The starting design was a 124-residue nanobody modelled against the bacterial preprotein translocase subunit TatB, or possibly just one domain of it. All structures and binding outcomes described here are computer predictions, not measurements.

Target sequence: MVTIDARGLSCPIPVLKTKQAVKNKEKDLEIISDNNASMENILKYLRAEGYNFAVTEVEDDYIIKAKG

Starting nanobody: QVQLVESGGGLVQTGDSLRLSCAASGRTSSIAQLGWFRQAPGKERELVAAIRRRGGTAYYADFAKGRFTISRDNAKNMLYLRMSSLKPEDTAVYYCAATEGIYDWDDIEKYAYWGQGTQVTVSS

The two are predicted to dock like this:
Amino acid sequence: MVTIDARGLSCPIPVLKTKQAVKNKEKDLEIISDNNASMENILKYLRAEGYNFAVTEVEDDYIIKAKG
Amino acid sequence: QVQLVESGGGLVQTGDSLRLSCAASGRTSSIAQLGWFRQAPGKERELVAAIRRRGGTAYYADFAKGRFTISRDNAKNMLYLRMSSLKPEDTAVYYCAATEGIYDWDDIEKYAYWGQGTQVTVSS
Repeated sequence: MVTIDARGLSCPIPVLKTKQAVKNKEKDLEIISDNNASMENILKYLRAEGYNFAVTEVEDDYIIKAKG
Repeated sequence: QVQLVESGGGLVQTGDSLRLSCAASGRTSSIAQLGWFRQAPGKERELVAAIRRRGGTAYYADFAKGRFTISRDNAKNMLYLRMSSLKPEDTAVYYCAATEGIYDWDDIEKYAYWGQGTQVTVSS
């Protein structure tokens, strides 16, 4: 499992880090996002790549768990 | 703990418009995602459109793009589907559904709450 902490990062860096992990064939991902727009963009990418995902809110953060 | 009740179905003609409504009650604050699904006779239930309760991001199946609009009113606990340019192939039972978490739009097994459905029939 790979954990990507994308909090405090501006568009498009959170999606690019997610893309890099997918290109490295990582099948079990955790991405931490601190805003709705970044979270939705990451989910759009993961859906396009065929990952299953679930998102949990922890305080003001989104914890995205994904499996390819 | 969440109840969903659809209304607004009926018999219409090709080219007509129709608005479906879904009233949510119970622990509605637990809802993260709402969707409309449909099932024609002999076919599997399929996603029409879905929307996040927070943020309002929406998704549409290809057949719905440009013709259908999903919306919600969180204050009234209502979900809507405005359907225009209706075709006979849109004939189906339409279901309102909801999740408690954020999941892929069409992950049907994650939709924990379902209405009884409302029939839409589009004649030629």

Numbering runs sequentially along each chain, without an antibody scheme. The nanobody lay across a helix and a neighbouring strand of the target. From CDR2, R52 formed a salt bridge with E40 on the helix, T57 rested against the same glutamate, and Y59 hydrogen-bonded to target R47. Binder R54 reached target E57 and Y62. In CDR3, I102 made a backbone-to-backbone hydrogen bond with V55 on the strand, Y103 lay against target A54, and D104, W105 and D106 gathered around target R47.

## Candidate 1: Y103V

The first substitution put valine in place of CDR3's Y103, whose ring lay against target A54. It was predicted to impair binding. V103 only grazed target F53, and although binder R54 and I102 picked up contacts elsewhere, the short side chain probably could not cover the strand as the ring had.

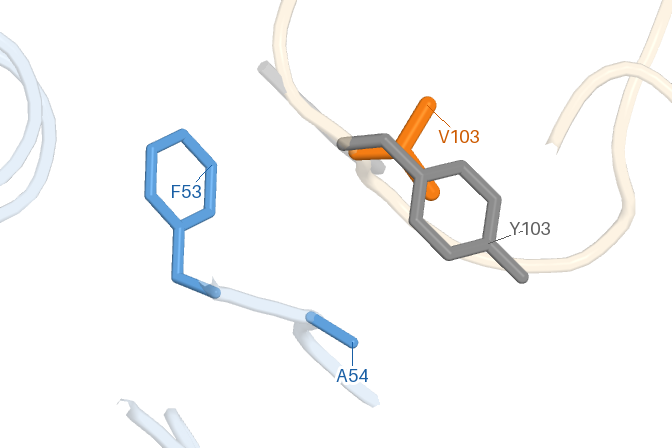
Y103V near target F53 and A54, with the old side chain in gray, the new one in orange and target residues in blue. The close-ups each come from a single predicted structure, whose polar contacts are dashed; the text goes by what most predictions agree on, which may be fewer bonds.

## Candidate 2: I102Y

Next, tyrosine replaced I102, which touched target V55 and hydrogen-bonded to its backbone. Predicted binding was greatly reduced, and the nanobody could not be placed reliably. A large ring with a polar tip may fit poorly where the two backbones come so close.

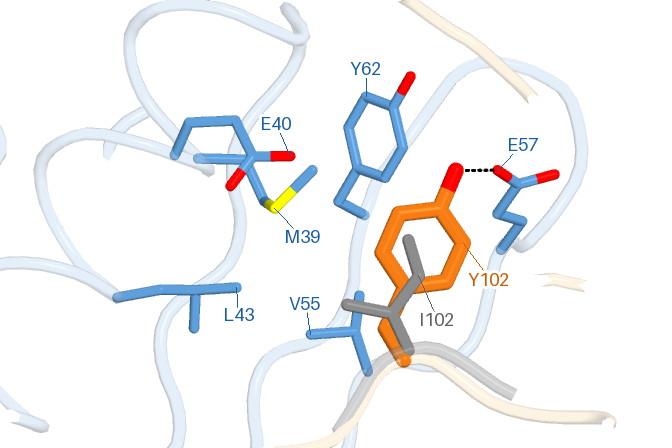
I102Y with target M39, L43, V55 and Y62.

## Candidate 3: I102V

Valine at the same position shortened the side chain against target V55 by one carbon. This was predicted to be damaging. V102 kept both the backbone hydrogen bond and the contact with V55, so the contacts offer no clear explanation. It may simply have buried less nonpolar surface.

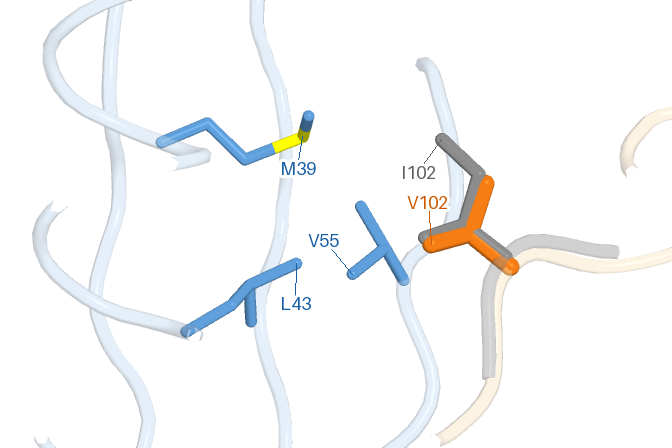
I102V beside target M39, L43 and V55.

## Candidate 4: D104L

Binder D104 formed a salt bridge with target R47 and lay against R47 and F53. Changing it to leucine was predicted to impair binding. The pose shifted, with L104 settling against target L43, K44 and R47, while binder R52 and T57 lost packing against E40 and found N36. The charge pair had probably helped hold the nanobody in register.

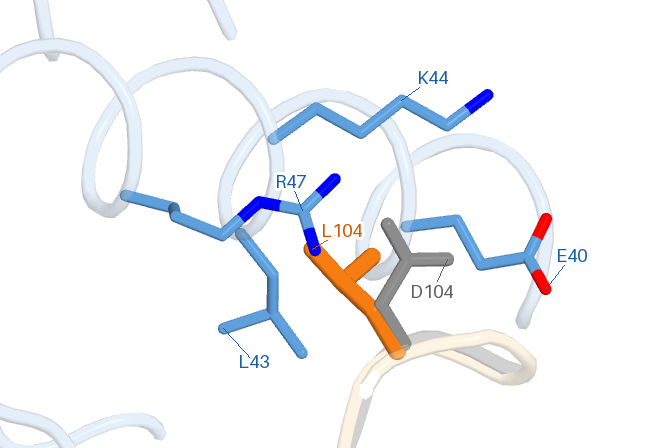
D104L with target E40, L43, K44 and R47, the old binder laid onto the new pose.

## Candidate 5: I102L

Here I102, the partner of target V55, became its isomer leucine. The change was predicted to be severely damaging, and no dependable complex emerged. Since size and hydrophobicity hardly changed, shape is the likely cause. Isoleucine and valine branch at the beta carbon, which favors an extended, strand-like backbone, whereas leucine branches further out.

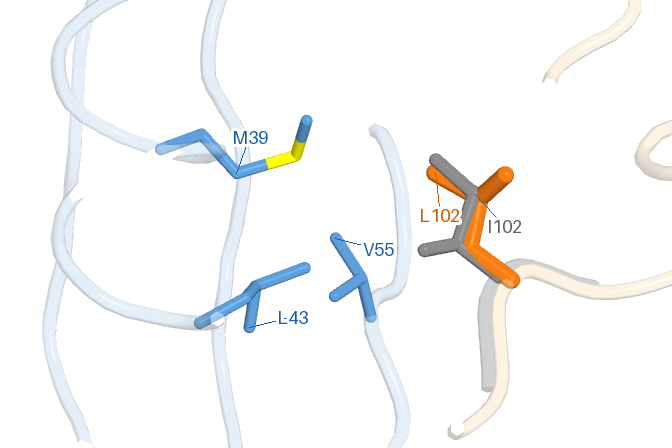
I102L alongside target M39, L43 and V55.

## Candidate 6: I102A

Alanine cut the I102 side chain facing target V55 back to a methyl group. Predicted binding was sharply reduced, and the pose became uncertain. Alanine can still make a backbone hydrogen bond, so the result suggests that the side chain's bulk and branching were needed to support the pairing.

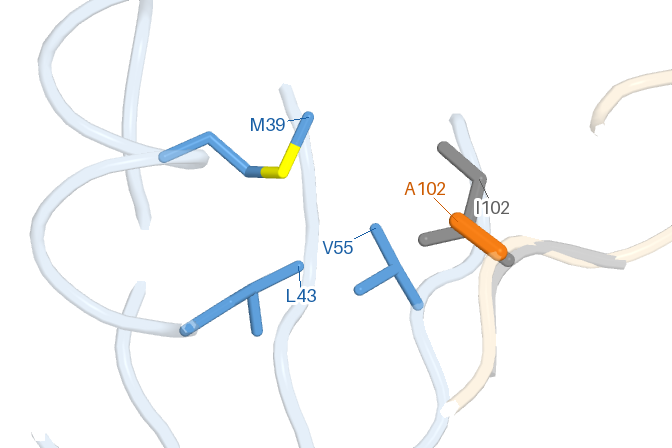
I102A and the target residues M39, L43 and V55.

## Candidate 7: A32S

In CDR1, A32 had no consistent contact with the target. Replacing it with serine was predicted to improve binding, and this became the best design so far. The new hydroxyl hydrogen-bonded to target E57, and binder R54 now also leaned against target Y62. Serine seems to have supplied a donor for the carboxylate while adding very little bulk.

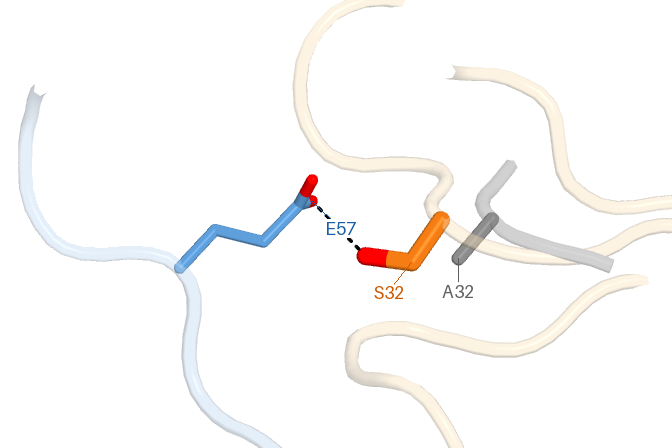
A32S next to target E57.

## Candidate 8: D104E

With S32 in place, D104, which paired with target R47 and touched F53, was lengthened to glutamate. This was predicted to be advantageous, and it was carried forward.

E104 kept the same partners while its surroundings adjusted. Binder I102 gained contact with target M39, and R54 hydrogen-bonded to the backbone of target D60. Meanwhile, binder Y59 and D106 let go of R47, and R52 came close to that like charge. The extra methylene may have let the salt bridge hold while the nanobody settled better along the strand.

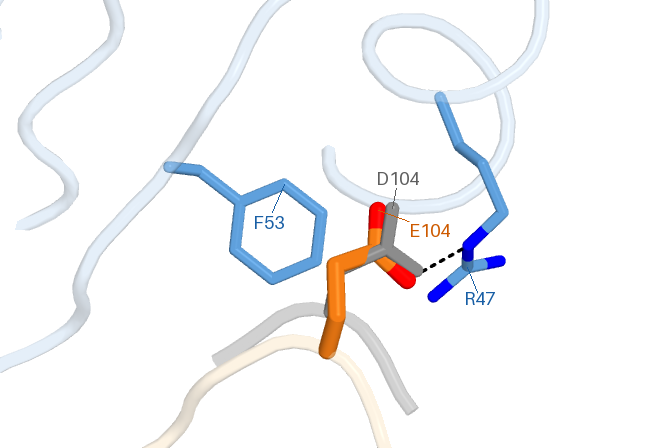
D104E with target R47 and F53.

## Candidate 9: Y103H

The best design so far, now carrying S32 and E104, had its Y103 ring against target A54 exchanged for histidine. Predicted binding was reduced. H103 merely brushed target F53 and A54. As with valine, the smaller side chain probably covered too little of the strand.

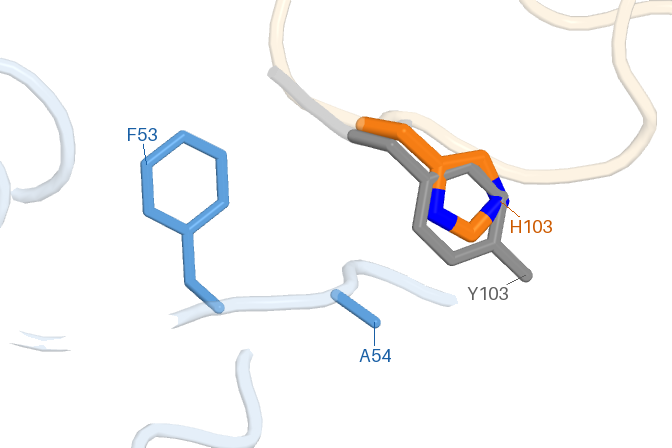
Y103H near target F53 and A54.

## Candidate 10: R52Y, R53H and Y103M

This candidate changed binder R52, the salt-bridge partner of target E40, along with R53, which grazed target E57, and Y103, which lay against A54. Together the substitutions were predicted to impair binding severely, leaving no trustworthy pose. Positive charge near acidic residues and the ring at 103 went at once, so this result alone cannot apportion the loss.

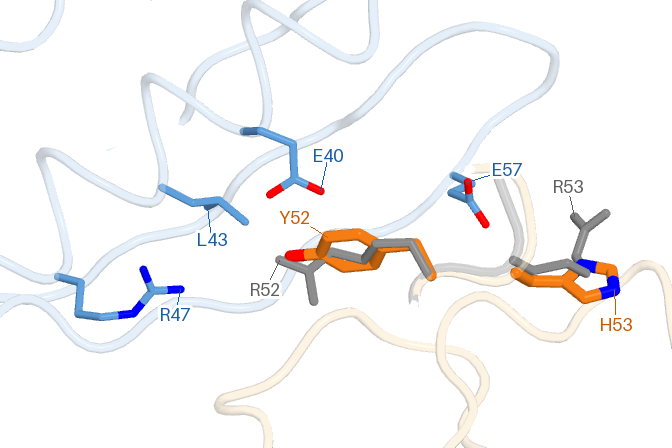
R52Y and R53H with target E40, R47 and E57, the variant laid onto the earlier design's pose.

## Candidate 11: R52Y

The tyrosine was then tried alone at binder R52, which paired with target E40 but also sat near the positive R47. Predicted binding was again greatly reduced. Y52 still touched E40 but could form no salt bridge, and binder T57 lost its packing there. The attraction to E40 apparently outweighed any repulsion from R47.

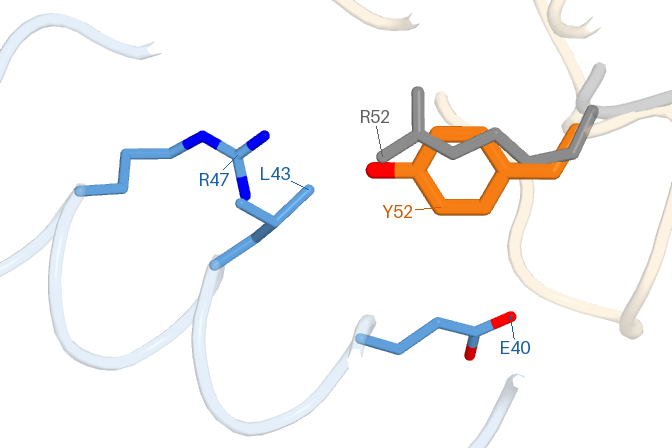
R52Y beside target E40, L43 and R47.

## Candidate 12: R54K

Binder R54 formed a salt bridge with target E57, hydrogen-bonded to Y62 and the backbone of E59 and D60, and lay against D60 and Y62. Lysine in its place was predicted to be highly damaging.

K54 kept only the salt bridge. The hydrogen bonds from binder S32 to E57 and from T57 to E40 also went, and renewed contacts with target R47 did not compensate. Charge alone seems insufficient here, since arginine's flat guanidinium can donate hydrogen bonds in several directions and lie against a ring.

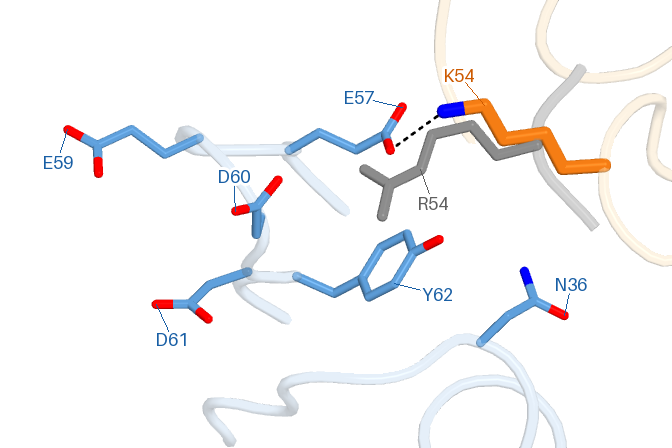
R54K among target E57, E59, D60 and Y62.

## Candidate 13: I102F

By now binder I102 nestled against target M39, V55 and Y62 and retained its backbone bond to V55. Phenylalanine there was predicted to impair binding heavily. Yet F102 preserved all these contacts and reached target E57 too, so they do not explain the result. The ring may have crowded a site better suited to a compact, beta-branched residue.

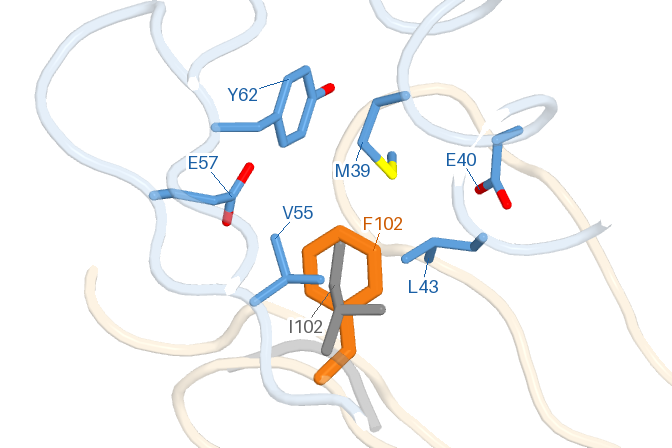
I102F with target M39, V55, E57 and Y62.

## Candidate 14: R54G

Glycine removed the side chain through which binder R54 held target E57, Y62 and the loop at E59 and D60. Predicted binding was drastically reduced, and the complex had no well-defined arrangement. Taken with the lysine result, this suggests that the arginine anchored this end of the interface.

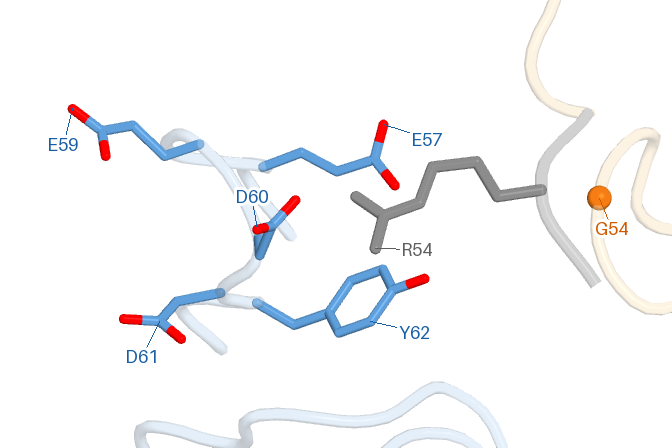
R54G facing target E57, E59, D60 and Y62.

## Candidate 15: A58T, E100K and G101E

Binder A58 in CDR2 and E100 in CDR3 made no lasting target contact, and G101 only skimmed target V55. Changing them together was predicted to improve binding, and all three substitutions entered the best design so far.

E101 hydrogen-bonded to target T56, while T58 and K100 still had no regular partner, and binder R54 lost its bond to the D60 backbone. The new bond to the strand is a plausible contributor, but loop shape or overall charge could also matter, and none of the substitutions was tested alone.

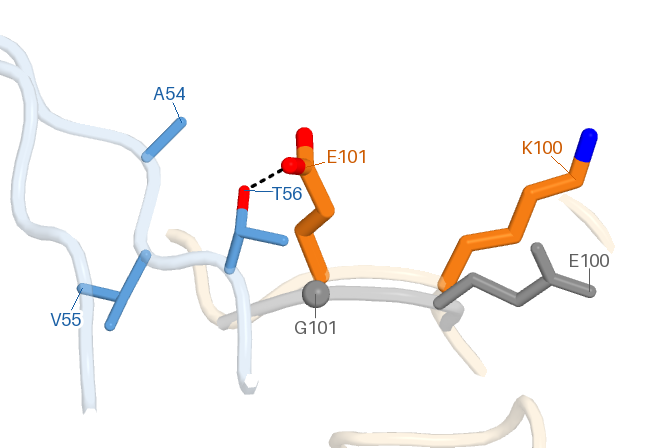
G101E and E100K near target A54, V55 and T56.

## Candidate 16: R52H, I102L and E104Y

These substitutions replaced the binder's salt-bridge partners for target E40 and R47, together with the isoleucine against M39, V55 and Y62. The combination was predicted to be very damaging and gave no reliable placement. I102L had been costly alone in an earlier design, but the loss of the charge pairs could also have contributed.

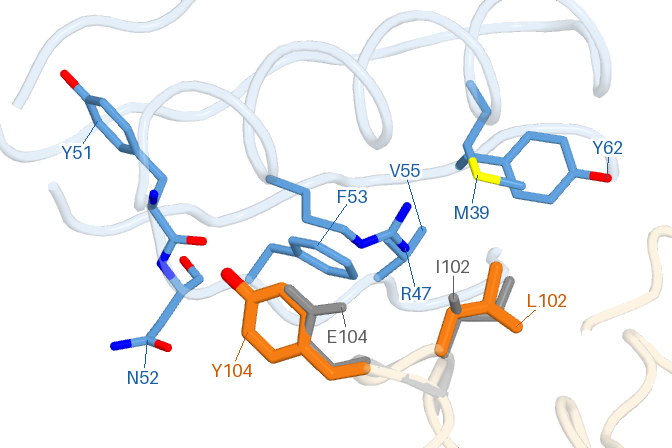
E104Y and I102L with target M39, R47, F53 and V55, the variant laid onto the earlier design's pose.

## Candidate 17: I31E, S32W and W105Y

In CDR1, I31 lightly touched target E57 and S32 hydrogen-bonded to it, while W105 in CDR3 just reached target R47. With all three replaced, predicted binding was greatly reduced and the pose was unresolved. An acid near E57 and a bulky ring in place of the small donor are both plausible causes, though their effects cannot be separated from each other or from W105Y.

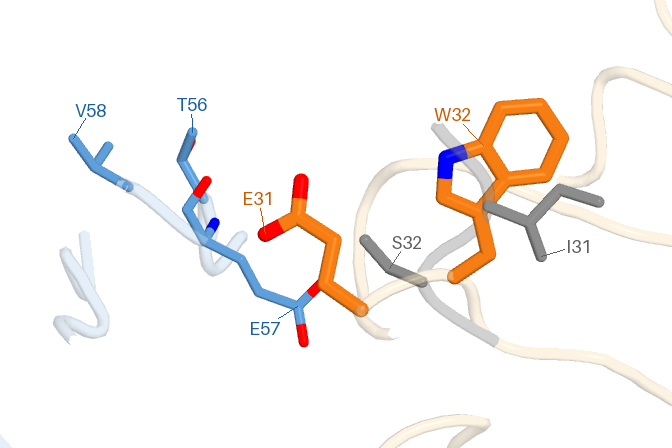
I31E and S32W near target T56, E57 and V58, the variant laid onto the earlier design's pose.

## Candidate 18: E104M

Methionine replaced binder E104, which paired with target R47 and lay against F53. This was predicted to impair binding severely, and no convincing pose remained. Methionine has similar reach but no charge, so, like the earlier leucine, it points to the carboxylate as the important feature.

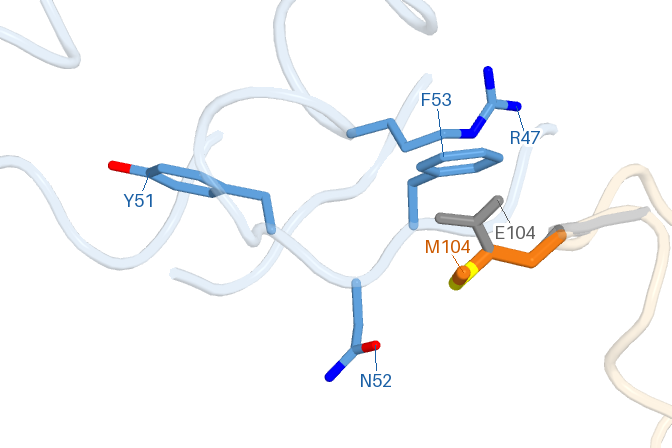
E104M with target R47 and F53, the variant laid onto the earlier design's pose.

## Candidate 19: S32D

Binder S32, hydrogen-bonded to target E57, was changed to aspartate. Predicted binding was strongly reduced. D32 put a negative charge beside E57, and the likely repulsion seems to have unsettled the region. Binder R54 lost its bond to the E59 backbone, and both R54 and I102 lost packing against target Y62. Restored contacts from binder Y59 and D106 to R47 did not make up for this.

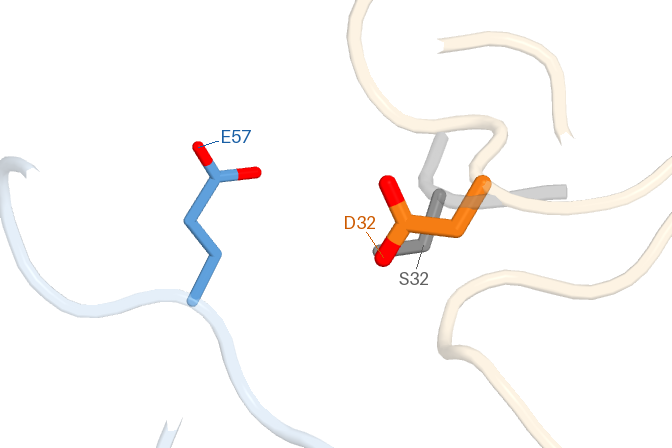
S32D next to target E57.

## The final design and what the target favors

The best design overall was candidate 15, which carried A32S, A58T, E100K, G101E and D104E. Its predicted binding was greatly improved over the start, and its interface was modelled with confidence.

Final nanobody: QVQLVESGGGLVQTGDSLRLSCAASGRTSSISQLGWFRQAPGKERELVAAIRRRGGTTYYADFAKGRFTISRDNAKNMLYLRMSSLKPEDTAVYYCAATKEIYEWDDIEKYAYWGQGTQVTVSS

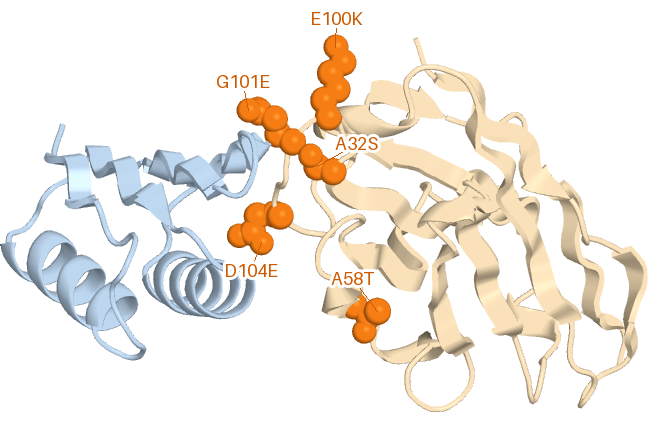
The whole final complex, with the target in pale blue, the binder in pale orange and side chains that differ from the start as orange spheres.

The predictions favored a compact hydrophobic centre flanked by matched charges. At the centre, binder position 102 needed a beta-branched side chain against target M39, V55 and Y62, with its backbone paired to V55. Isoleucine did best, valine cost some predicted binding, and alanine, leucine and the aromatic rings cost far more. Next door, tyrosine at 103 was preferred over valine or histidine against target A54. E101 added a hydrogen bond to target T56, though its own contribution was never isolated.

On the helix, the predictions favored arginine at binder position 52 for target E40, supported by T57, and an acid at 104 for target R47, with glutamate ahead of aspartate. At the other end, target E57 and its surroundings favored arginine at binder position 54 and a small, neutral hydrogen-bond donor at 32.

The changes to avoid, on these predictions, are trading the salt bridges for neutral side chains, placing an acid beside target E57, and assuming that lysine can stand in for R54 or leucine for I102.